Client: The target is ferredoxin:thioredoxin reductase from Oceanispirochaeta: MGRKTREDVQLFLEAVSKKQGLILNNDKDHVDSIADGLMEMYNSLGYFNCPCREAWGDRKKDRDIICPCSYCEMDVQEYGQCYCGLFVSEDSQDKELGSIPDRRDDELYP

The starting antibody Fv, numbered sequentially along each chain, is: VH: QVQLQQSDAELVKPGASVKISCKASGYVADKAVLHWVKQKPEQGLEWIGYIKLDNGKTKYNEKFKGKATLTADKSSSTAYMQLNSLTSEDSAVYFCKMIVLFYWGQGTTLTVSS VL: DIVMTQSQKFMSTSLGNRVSVTCKASQNIENGLAWFQQKPGQSPKTLIYSATNRHSGVPDRFTGSGSGTDFTLTINNVQSEDLAEYFCQQLESEPYTFGGGTKLEIK

Backbone model:
């Protein structure tokens, strides 16, 4: 399993943004922090697991929290941001991000 | 680079309480899930529970309910474990760790001595 | 609670040898097992997660195998720095219990 670089993560995020119609947060420091997390998750697990959530380390059990997670579109629509704050609504750009509820069922966590 | 920094060793009397800290740093530190583990020299490792720094949610090993209380300060990315009604059986090294990122704190030695 | 059993508390070997540390779960934990190395005076370090996957930076001489209830950590070409205690932990069901540990000595 090949290692990913920060450039690889950036290309991945741009592809997700385009394919899913998701808007990347323009807070560069925050996005860089999450992107570092995605790189570490991939290089450790072999998939881009959400770096803000506890993982099994099993692709099947983690499927719903592999970036972009299954909850992202609903969270952006409802709260203006996804759980990690990586993707945001247009209206939430340039706003200070807060915490949002975790939409993932507690029983899906280890 | 993710790092977990724990508070210094403690020497306390039986019956007292102690509060051990674990500060997360690095990316996503304010959302870290911090697990606590007890290690006694002649006994193995025991999982105590965890706390999510972003919302304060906790889960406990039933064995440690009433003994350990986990709290968090999200603004400082710091978790705390309070141990109550200390006895010599609580003398141990206590670690915080992250499962997602496989990082361990350096450990905090607690000595309960009369 | 799921009981994790490491039947050998002590093992002794020579440099360059192959050694296997075993861990048995009291019920099926699928692949929800991690292996840790703890050197004297240090914090544990993660070696293996999900039973078979090496954590980043772990030498290839460490391999994990097994699923279900029977798991093995194999150390090939044992080096002097492998002097440590090795623990398994199940991560399938709370509480996340540990094995009792296996101390590896190098002659």
């Amino acid at each position: 399993m090949g290692r990913k670089t920060r450039e690889d993560v950036q290309l991945f995020l741009e592809a997700v943004s385009k394919k899913q119609g998701l808007i990347l947060n323009n807070d560069k420091d925050h996005v860089d922090s999450i992107a570092d997390g995605l790189m570490e998750m991939y290089n450790s697990l072999g998939y881009f697991n959400c770096p803000c959530r506890e993982a099994w380390g099993d692709r099947k059990k983690d499927r719903d929290i592999i970036c972009p997670c299954s909850y992202c579109e609903m969270d952006v629509q409802e709260y203006g941001q996804c759980y990690c704050g990586l993707f945001v609504s247009e209206d939430s750009q340039d706003k200070e991000l807060g915490s949002i509820p975790d939409r993932r069922d507690d029983e899906l966590y280890p | 680079q993710v790092q977990l920094q724990q508070s210094d060793a403690e020497l306390v009397k039986p019956g007292a309480s102690v509060k051990i800290s674990c500060k997360a740093s690095g990316y996503v530190a304010d959302k870290a899930v911090l697990h606590w583990v007890k290690q006694k020299p002649e006994q193995g490792l025991e999982w105590i529970g965890y706390i999510k720094l972003d919302n304060g949610k906790t889960k406990y090993n039933e064995k440690f309910k009433g003994k350990a209380t986990l709290t968090a300060d999200k603004s400082s990315s710091t978790a705390y474990m309070q141990l109550n009604s200390l006895t010599s059986e609580d003398s141990a090294v206590y670690f915080c760790k992250m499962i997602v990122l496989f990082y361990w704190g350096q450990g905090t030695t607690l000595t309960v001595s009369s | 609670d799921i009981v994790m059993t490491q039947s050998q508390k002590f093992m002794s070997t020579s440099l360059g040898n192959r050694v296997s540390v075993t861990c048995k779960a009291s019920q099926n934990i699928e692949n929800g097992l991690a292996w840790f190395q703890q050197k004297p005076g240090q914090s544990p370090k993660t070696l293996i997660y999900s039973a078979t996957n090496r954590h980043s930076g772990v030498p290839d001489r460490f391999t994990g195998s097994g699923s279900g209830t029977d798991f093995t950590l194999t150390i090939n070409n044992v080096q002097s720095e492998d002097l440590a205690e090795y623990f398994c932990q199940q991560l399938e069901s709370e509480p996340y219990t540990f094995g009792g540990g296996t101390k590896l000595e190098i002659k």

Consultant: All the structures and binding effects discussed here are computed, not measured.

Client: What does E to K at position 94 of the light chain do?

Consultant: It is predicted to improve binding, and becomes the incumbent. In CDR-L3, the glutamate only grazes target P110, and the lysine grazes Y109 as well. Elsewhere, heavy K52 loses its salt bridge to target D102, and light Y49 its packing on target S44. These contacts don't explain the gain, though a positive charge may suit the target's acidic tail.

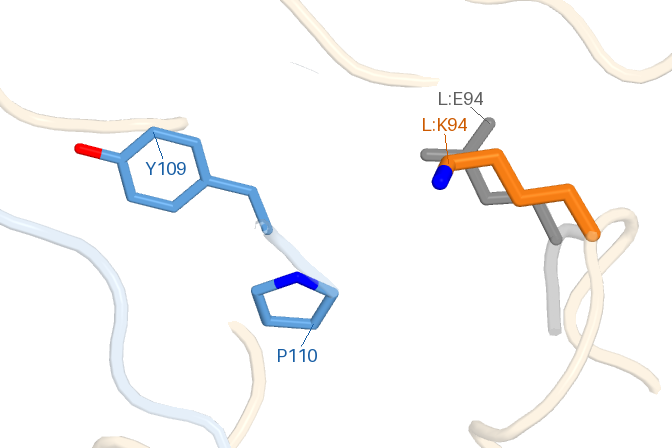
Light E to K at position 94 near target Y109 and P110, with the old side chain gray, the new one orange and target residues blue. Dashes in these pictures mark polar contacts in a single prediction; the discussion ignores those that don't recur across predictions.

Client: And I to R at heavy position 99?

Consultant: The modelled interaction gets much stronger, so this edit is carried forward too. The isoleucine, in CDR-H3, hardly reaches target E54. The arginine packs against target E54, W56 and P110 and hydrogen-bonds to the backbone of A55 and W56. Its length and hydrogen-bond donors probably let it engage a loop the isoleucine cannot, outweighing a few contacts lost elsewhere.

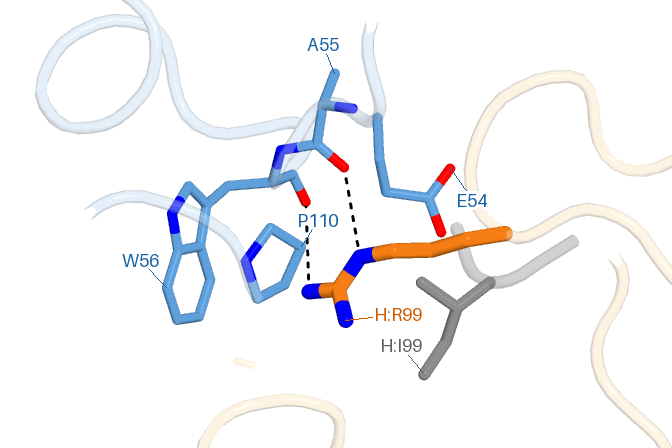
Heavy I to R at position 99, with target E54, A55, W56 and P110.

Client: What about D to E at heavy position 54?

Consultant: Predicted binding is about the same, and the incumbent stays. The longer acid in CDR-H2 trades a hydrogen bond with target Y83 for one with target S99, apparently an even exchange.

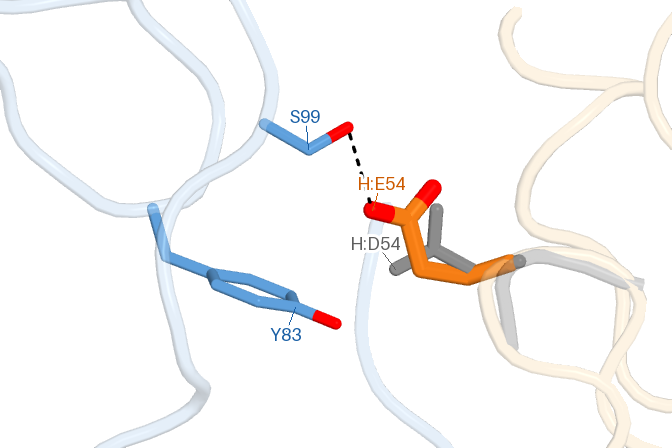
Heavy D to E at position 54, with target Y83 and S99.

Client: How does F to Y at heavy position 102 fare?

Consultant: It makes little predicted difference and is not kept. The CDR-H3 phenylalanine just brushes target S44, while the tyrosine makes no lasting contact, so its hydroxyl seems to find no partner.

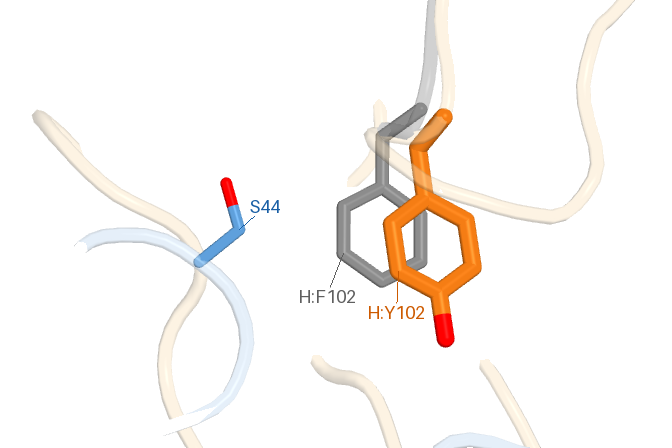
Heavy F to Y at position 102, with target S44.

Client: What happens with H to Y at heavy position 35?

Consultant: Predicted binding is weaker, so the histidine stays. From CDR-H1 it hydrogen-bonds to target E54, whereas the tyrosine only skims E54 and P110. The larger ring probably cannot place its hydroxyl where the glutamate can use it.

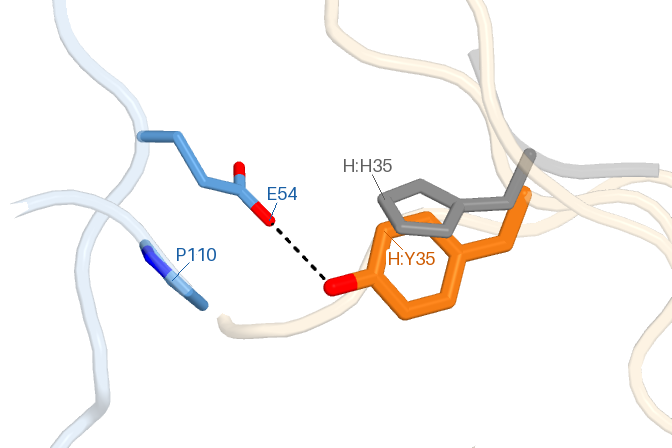
Heavy H to Y at position 35, with target E54 and P110.

Client: And G to L at light position 32?

Consultant: The modelled interaction is essentially unchanged, and the incumbent stands. The CDR-L1 glycine has no stable contact, while leucine packs against target W56 and K61. Light H55 and S56 also gain packing, but light E92 loses its salt bridge to target K61 and light Y49 its hydrogen bond to the target S44 backbone. Gains and losses may cancel.

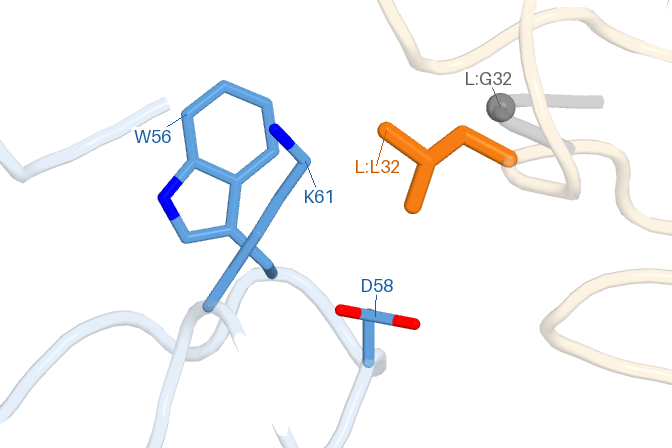
Light G to L at position 32, with target W56, D58 and K61.

Client: What does R to V at heavy position 99 do?

Consultant: It is predicted to impair binding severely, and arginine remains. Valine gives up the backbone hydrogen bonds to target A55 and W56 and the surrounding packing, keeping only a faint touch on E54. Small gains elsewhere don't compensate. Like isoleucine, it appears too short and nonpolar for this loop.

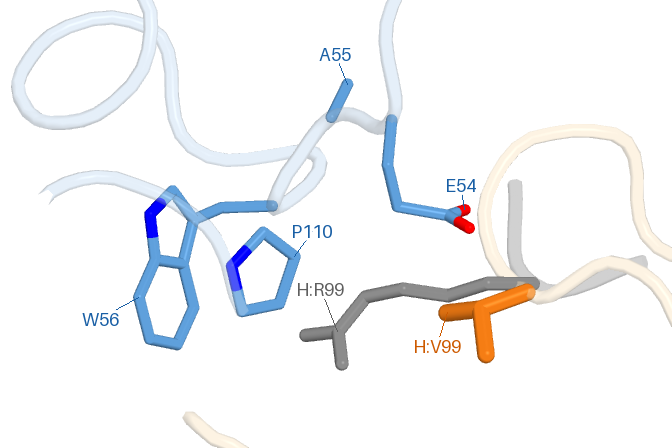
Heavy R to V at position 99, with target E54, A55, W56 and P110.

Client: How about F to W at heavy position 102?

Consultant: Predicted binding holds level, so phenylalanine stays. Both rings merely brush target S44. Taken with the tyrosine trial, this suggests the choice of aromatic matters little here.

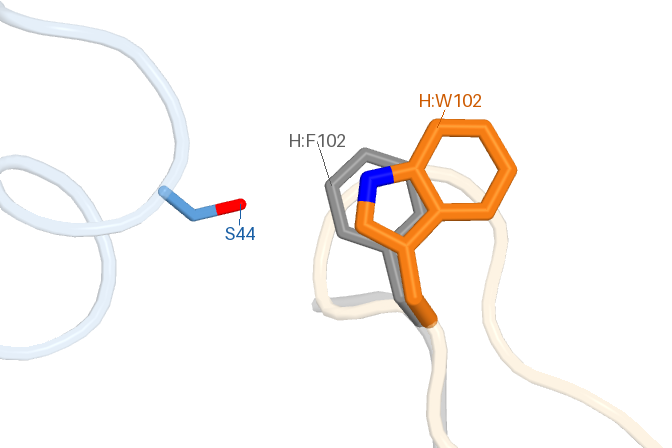
Heavy F to W at position 102, with target S44.

Client: And Y to F at heavy position 27?

Consultant: There is no clear predicted change, and the incumbent keeps its tyrosine. Either CDR-H1 ring lies against S33, D36, G37 and E40 on a target helix, which suggests the hydroxyl adds little to that packing.

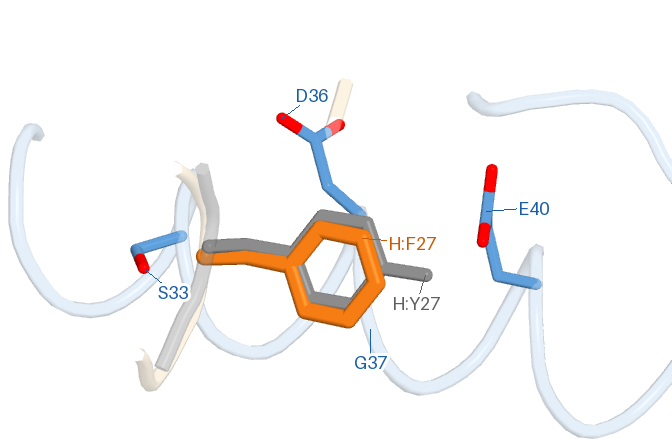
Heavy Y to F at position 27, with target S33, D36, G37 and E40.

Client: What comes of H to N at heavy position 35?

Consultant: The modelled interaction gets weaker, and the edit is dropped. Asparagine can donate hydrogen bonds, yet it scarcely meets target E54 and the histidine's bond is lost. Since both a smaller and a larger polar residue lose it, the histidine's reach and geometry are probably what count.

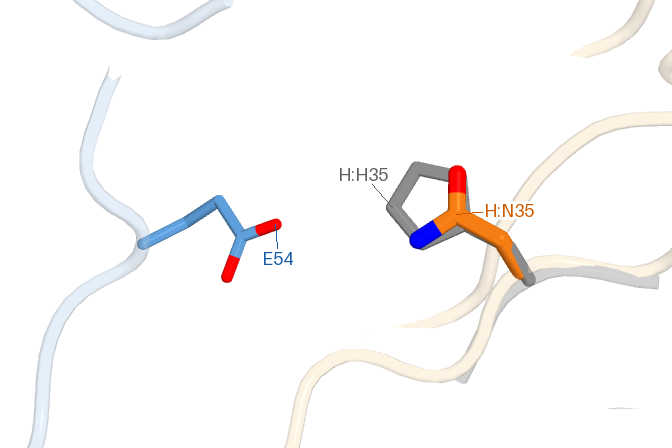
Heavy H to N at position 35, with target E54.

Client: What about V to K at heavy position 100?

Consultant: Predicted binding is comparable, so valine stays in CDR-H3. It packs on target M41 and A55. Lysine keeps M41 and replaces the A55 contact with a hydrogen bond to the target P51 backbone, while heavy Y27 slips off target D36. The new bond may just offset the lost packing.

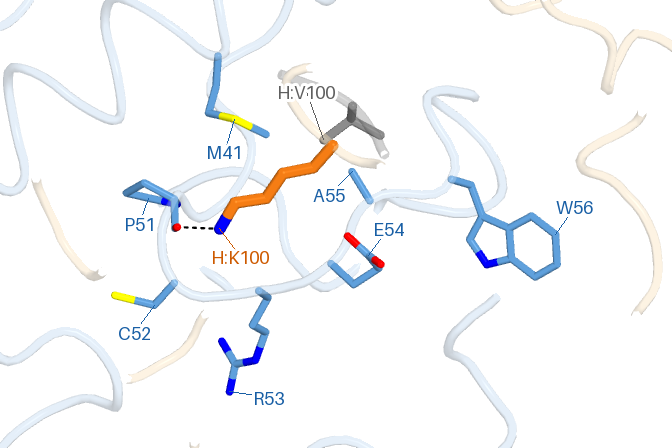
Heavy V to K at position 100, with target M41 and the loop from P51 to W56.

Client: And Y to N at light position 49?

Consultant: The modelled interaction hardly shifts, and the incumbent is retained. This framework tyrosine hydrogen-bonds to the backbone of target S44 and rests on L45, while asparagine only grazes them. Heavy K74 gains a hydrogen bond to target S99, and light E30 comes near the like-charged target D58. The contacts don't clearly explain why losing the ring costs so little.

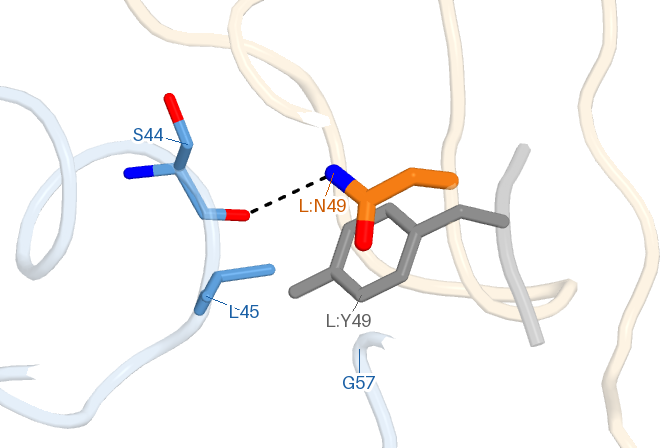
Light Y to N at position 49, with target S44, L45 and G57.

Client: How does S to P at light position 50 turn out?

Consultant: Predicted binding stays much as it is, and serine remains. Proline has no hydrogen-bond donor, so this CDR-L2 position loses its bond to the target G57 backbone. Heavy R99, heavy V100 and light Y49 also lose contacts, but heavy Y27 and K31 gain packing and heavy K52 forms a salt bridge with target D106. The rearrangement seems to balance out.

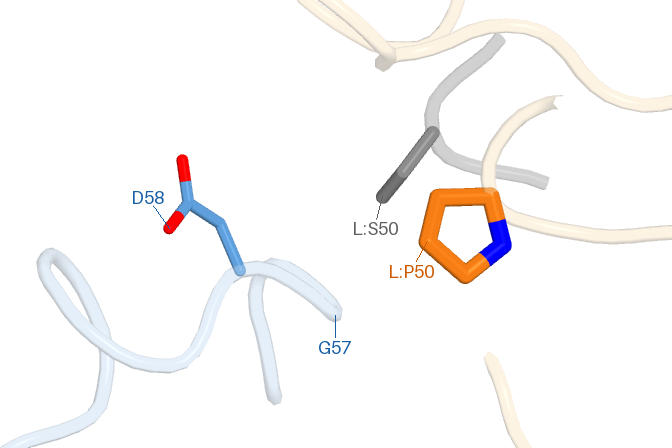
Light S to P at position 50, with target G57 and D58.

Client: What does Y to G at light position 96 do?

Consultant: Predicted binding is far weaker, so the tyrosine stays. It only lightly touches target P110, and glycine makes no persistent contact, a difference too small to explain the drop. The ring may support CDR-L3 or the junction between the heavy and light chains, where glycine would leave a cavity and add flexibility.

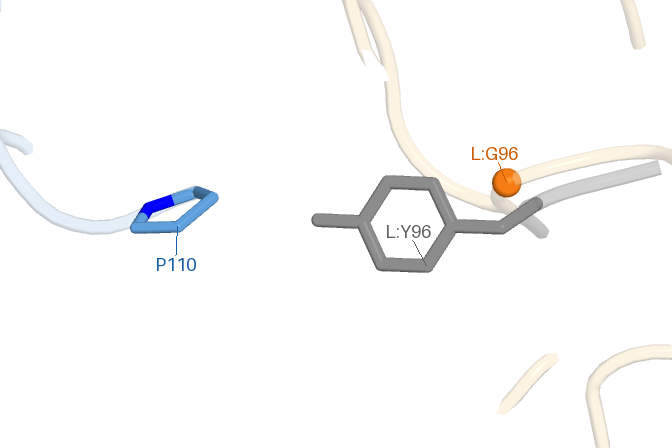
Light Y to G at position 96, with target P110.

Client: And Y to S at light position 49?

Consultant: The predicted effect is negligible, leaving the incumbent in place. Serine loses the backbone hydrogen bond to target S44 and the packing on L45, keeping a glancing contact with S44. Light E30 again approaches target D58. Together with the asparagine trial, this suggests the tyrosine's contacts are dispensable.

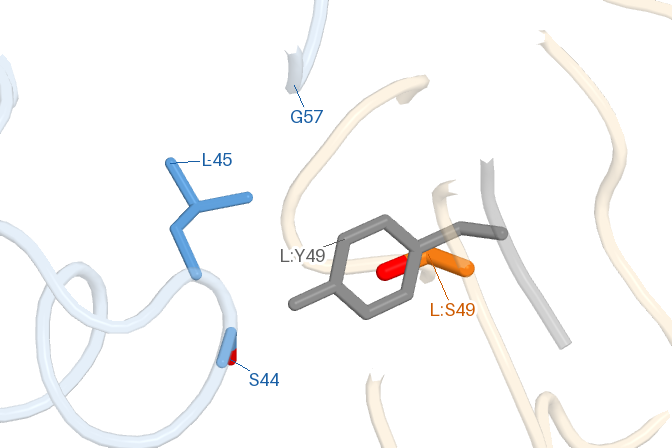
Light Y to S at position 49, with target S44, L45 and G57.

Client: What about L to P at heavy position 101?

Consultant: The modelled interaction gets stronger, and this becomes the incumbent. Proline packs on target E40 and M41 just as leucine does, and the neighbouring heavy F102 now settles against target S44. Proline restricts the backbone, so it may hold CDR-H3 in a shape that fits this helix.

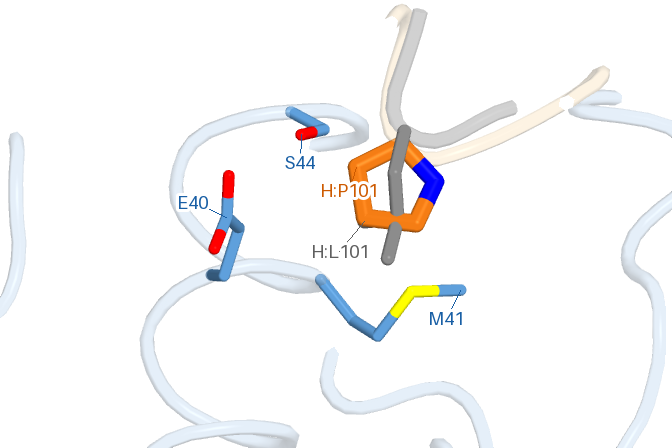
Heavy L to P at position 101, with target E40, M41 and S44.

Client: Which design is best overall?

Consultant: The one combining E to K at light position 94, I to R at heavy position 99 and L to P at heavy position 101. Its predicted binding is far stronger than the starting design's, and its interface is modelled with confidence.

Its sequence is: VH: QVQLQQSDAELVKPGASVKISCKASGYVADKAVLHWVKQKPEQGLEWIGYIKLDNGKTKYNEKFKGKATLTADKSSSTAYMQLNSLTSEDSAVYFCKMRVPFYWGQGTTLTVSS VL: DIVMTQSQKFMSTSLGNRVSVTCKASQNIENGLAWFQQKPGQSPKTLIYSATNRHSGVPDRFTGSGSGTDFTLTINNVQSEDLAEYFCQQLESKPYTFGGGTKLEIK

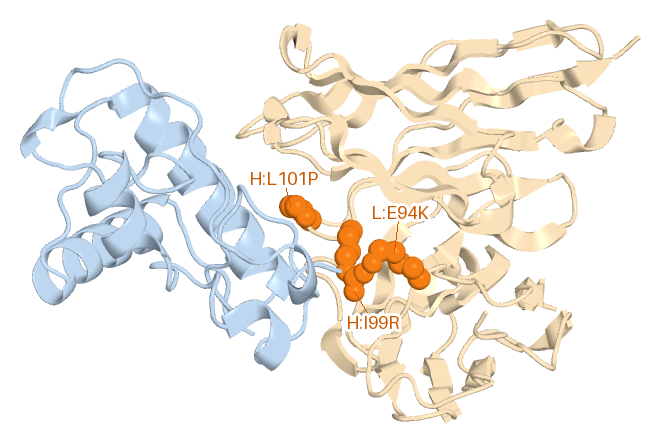
The whole final complex, with the target pale blue, the binder pale orange and side chains that differ from the start as orange spheres.

Client: So what does this target want from a binder?

Consultant: The predictions favor a firm hold on the target loop from E54 to W56, with a long hydrogen-bond donor, arginine, at heavy position 99 and histidine at heavy position 35. Along the target helix from S33 to L45, they favor proline at heavy position 101, with tyrosine or phenylalanine serving equally at heavy position 27. Near the target's tail, they favor lysine over glutamate at light position 94, and keeping the tyrosine at light position 96.

Heavy positions 54, 100 and 102 and light positions 32, 49 and 50 tolerate the edits tried, with no predicted gain. The choices to avoid, on these predictions, are branched hydrophobic residues at heavy position 99, tyrosine or asparagine at heavy position 35, and glycine at light position 96.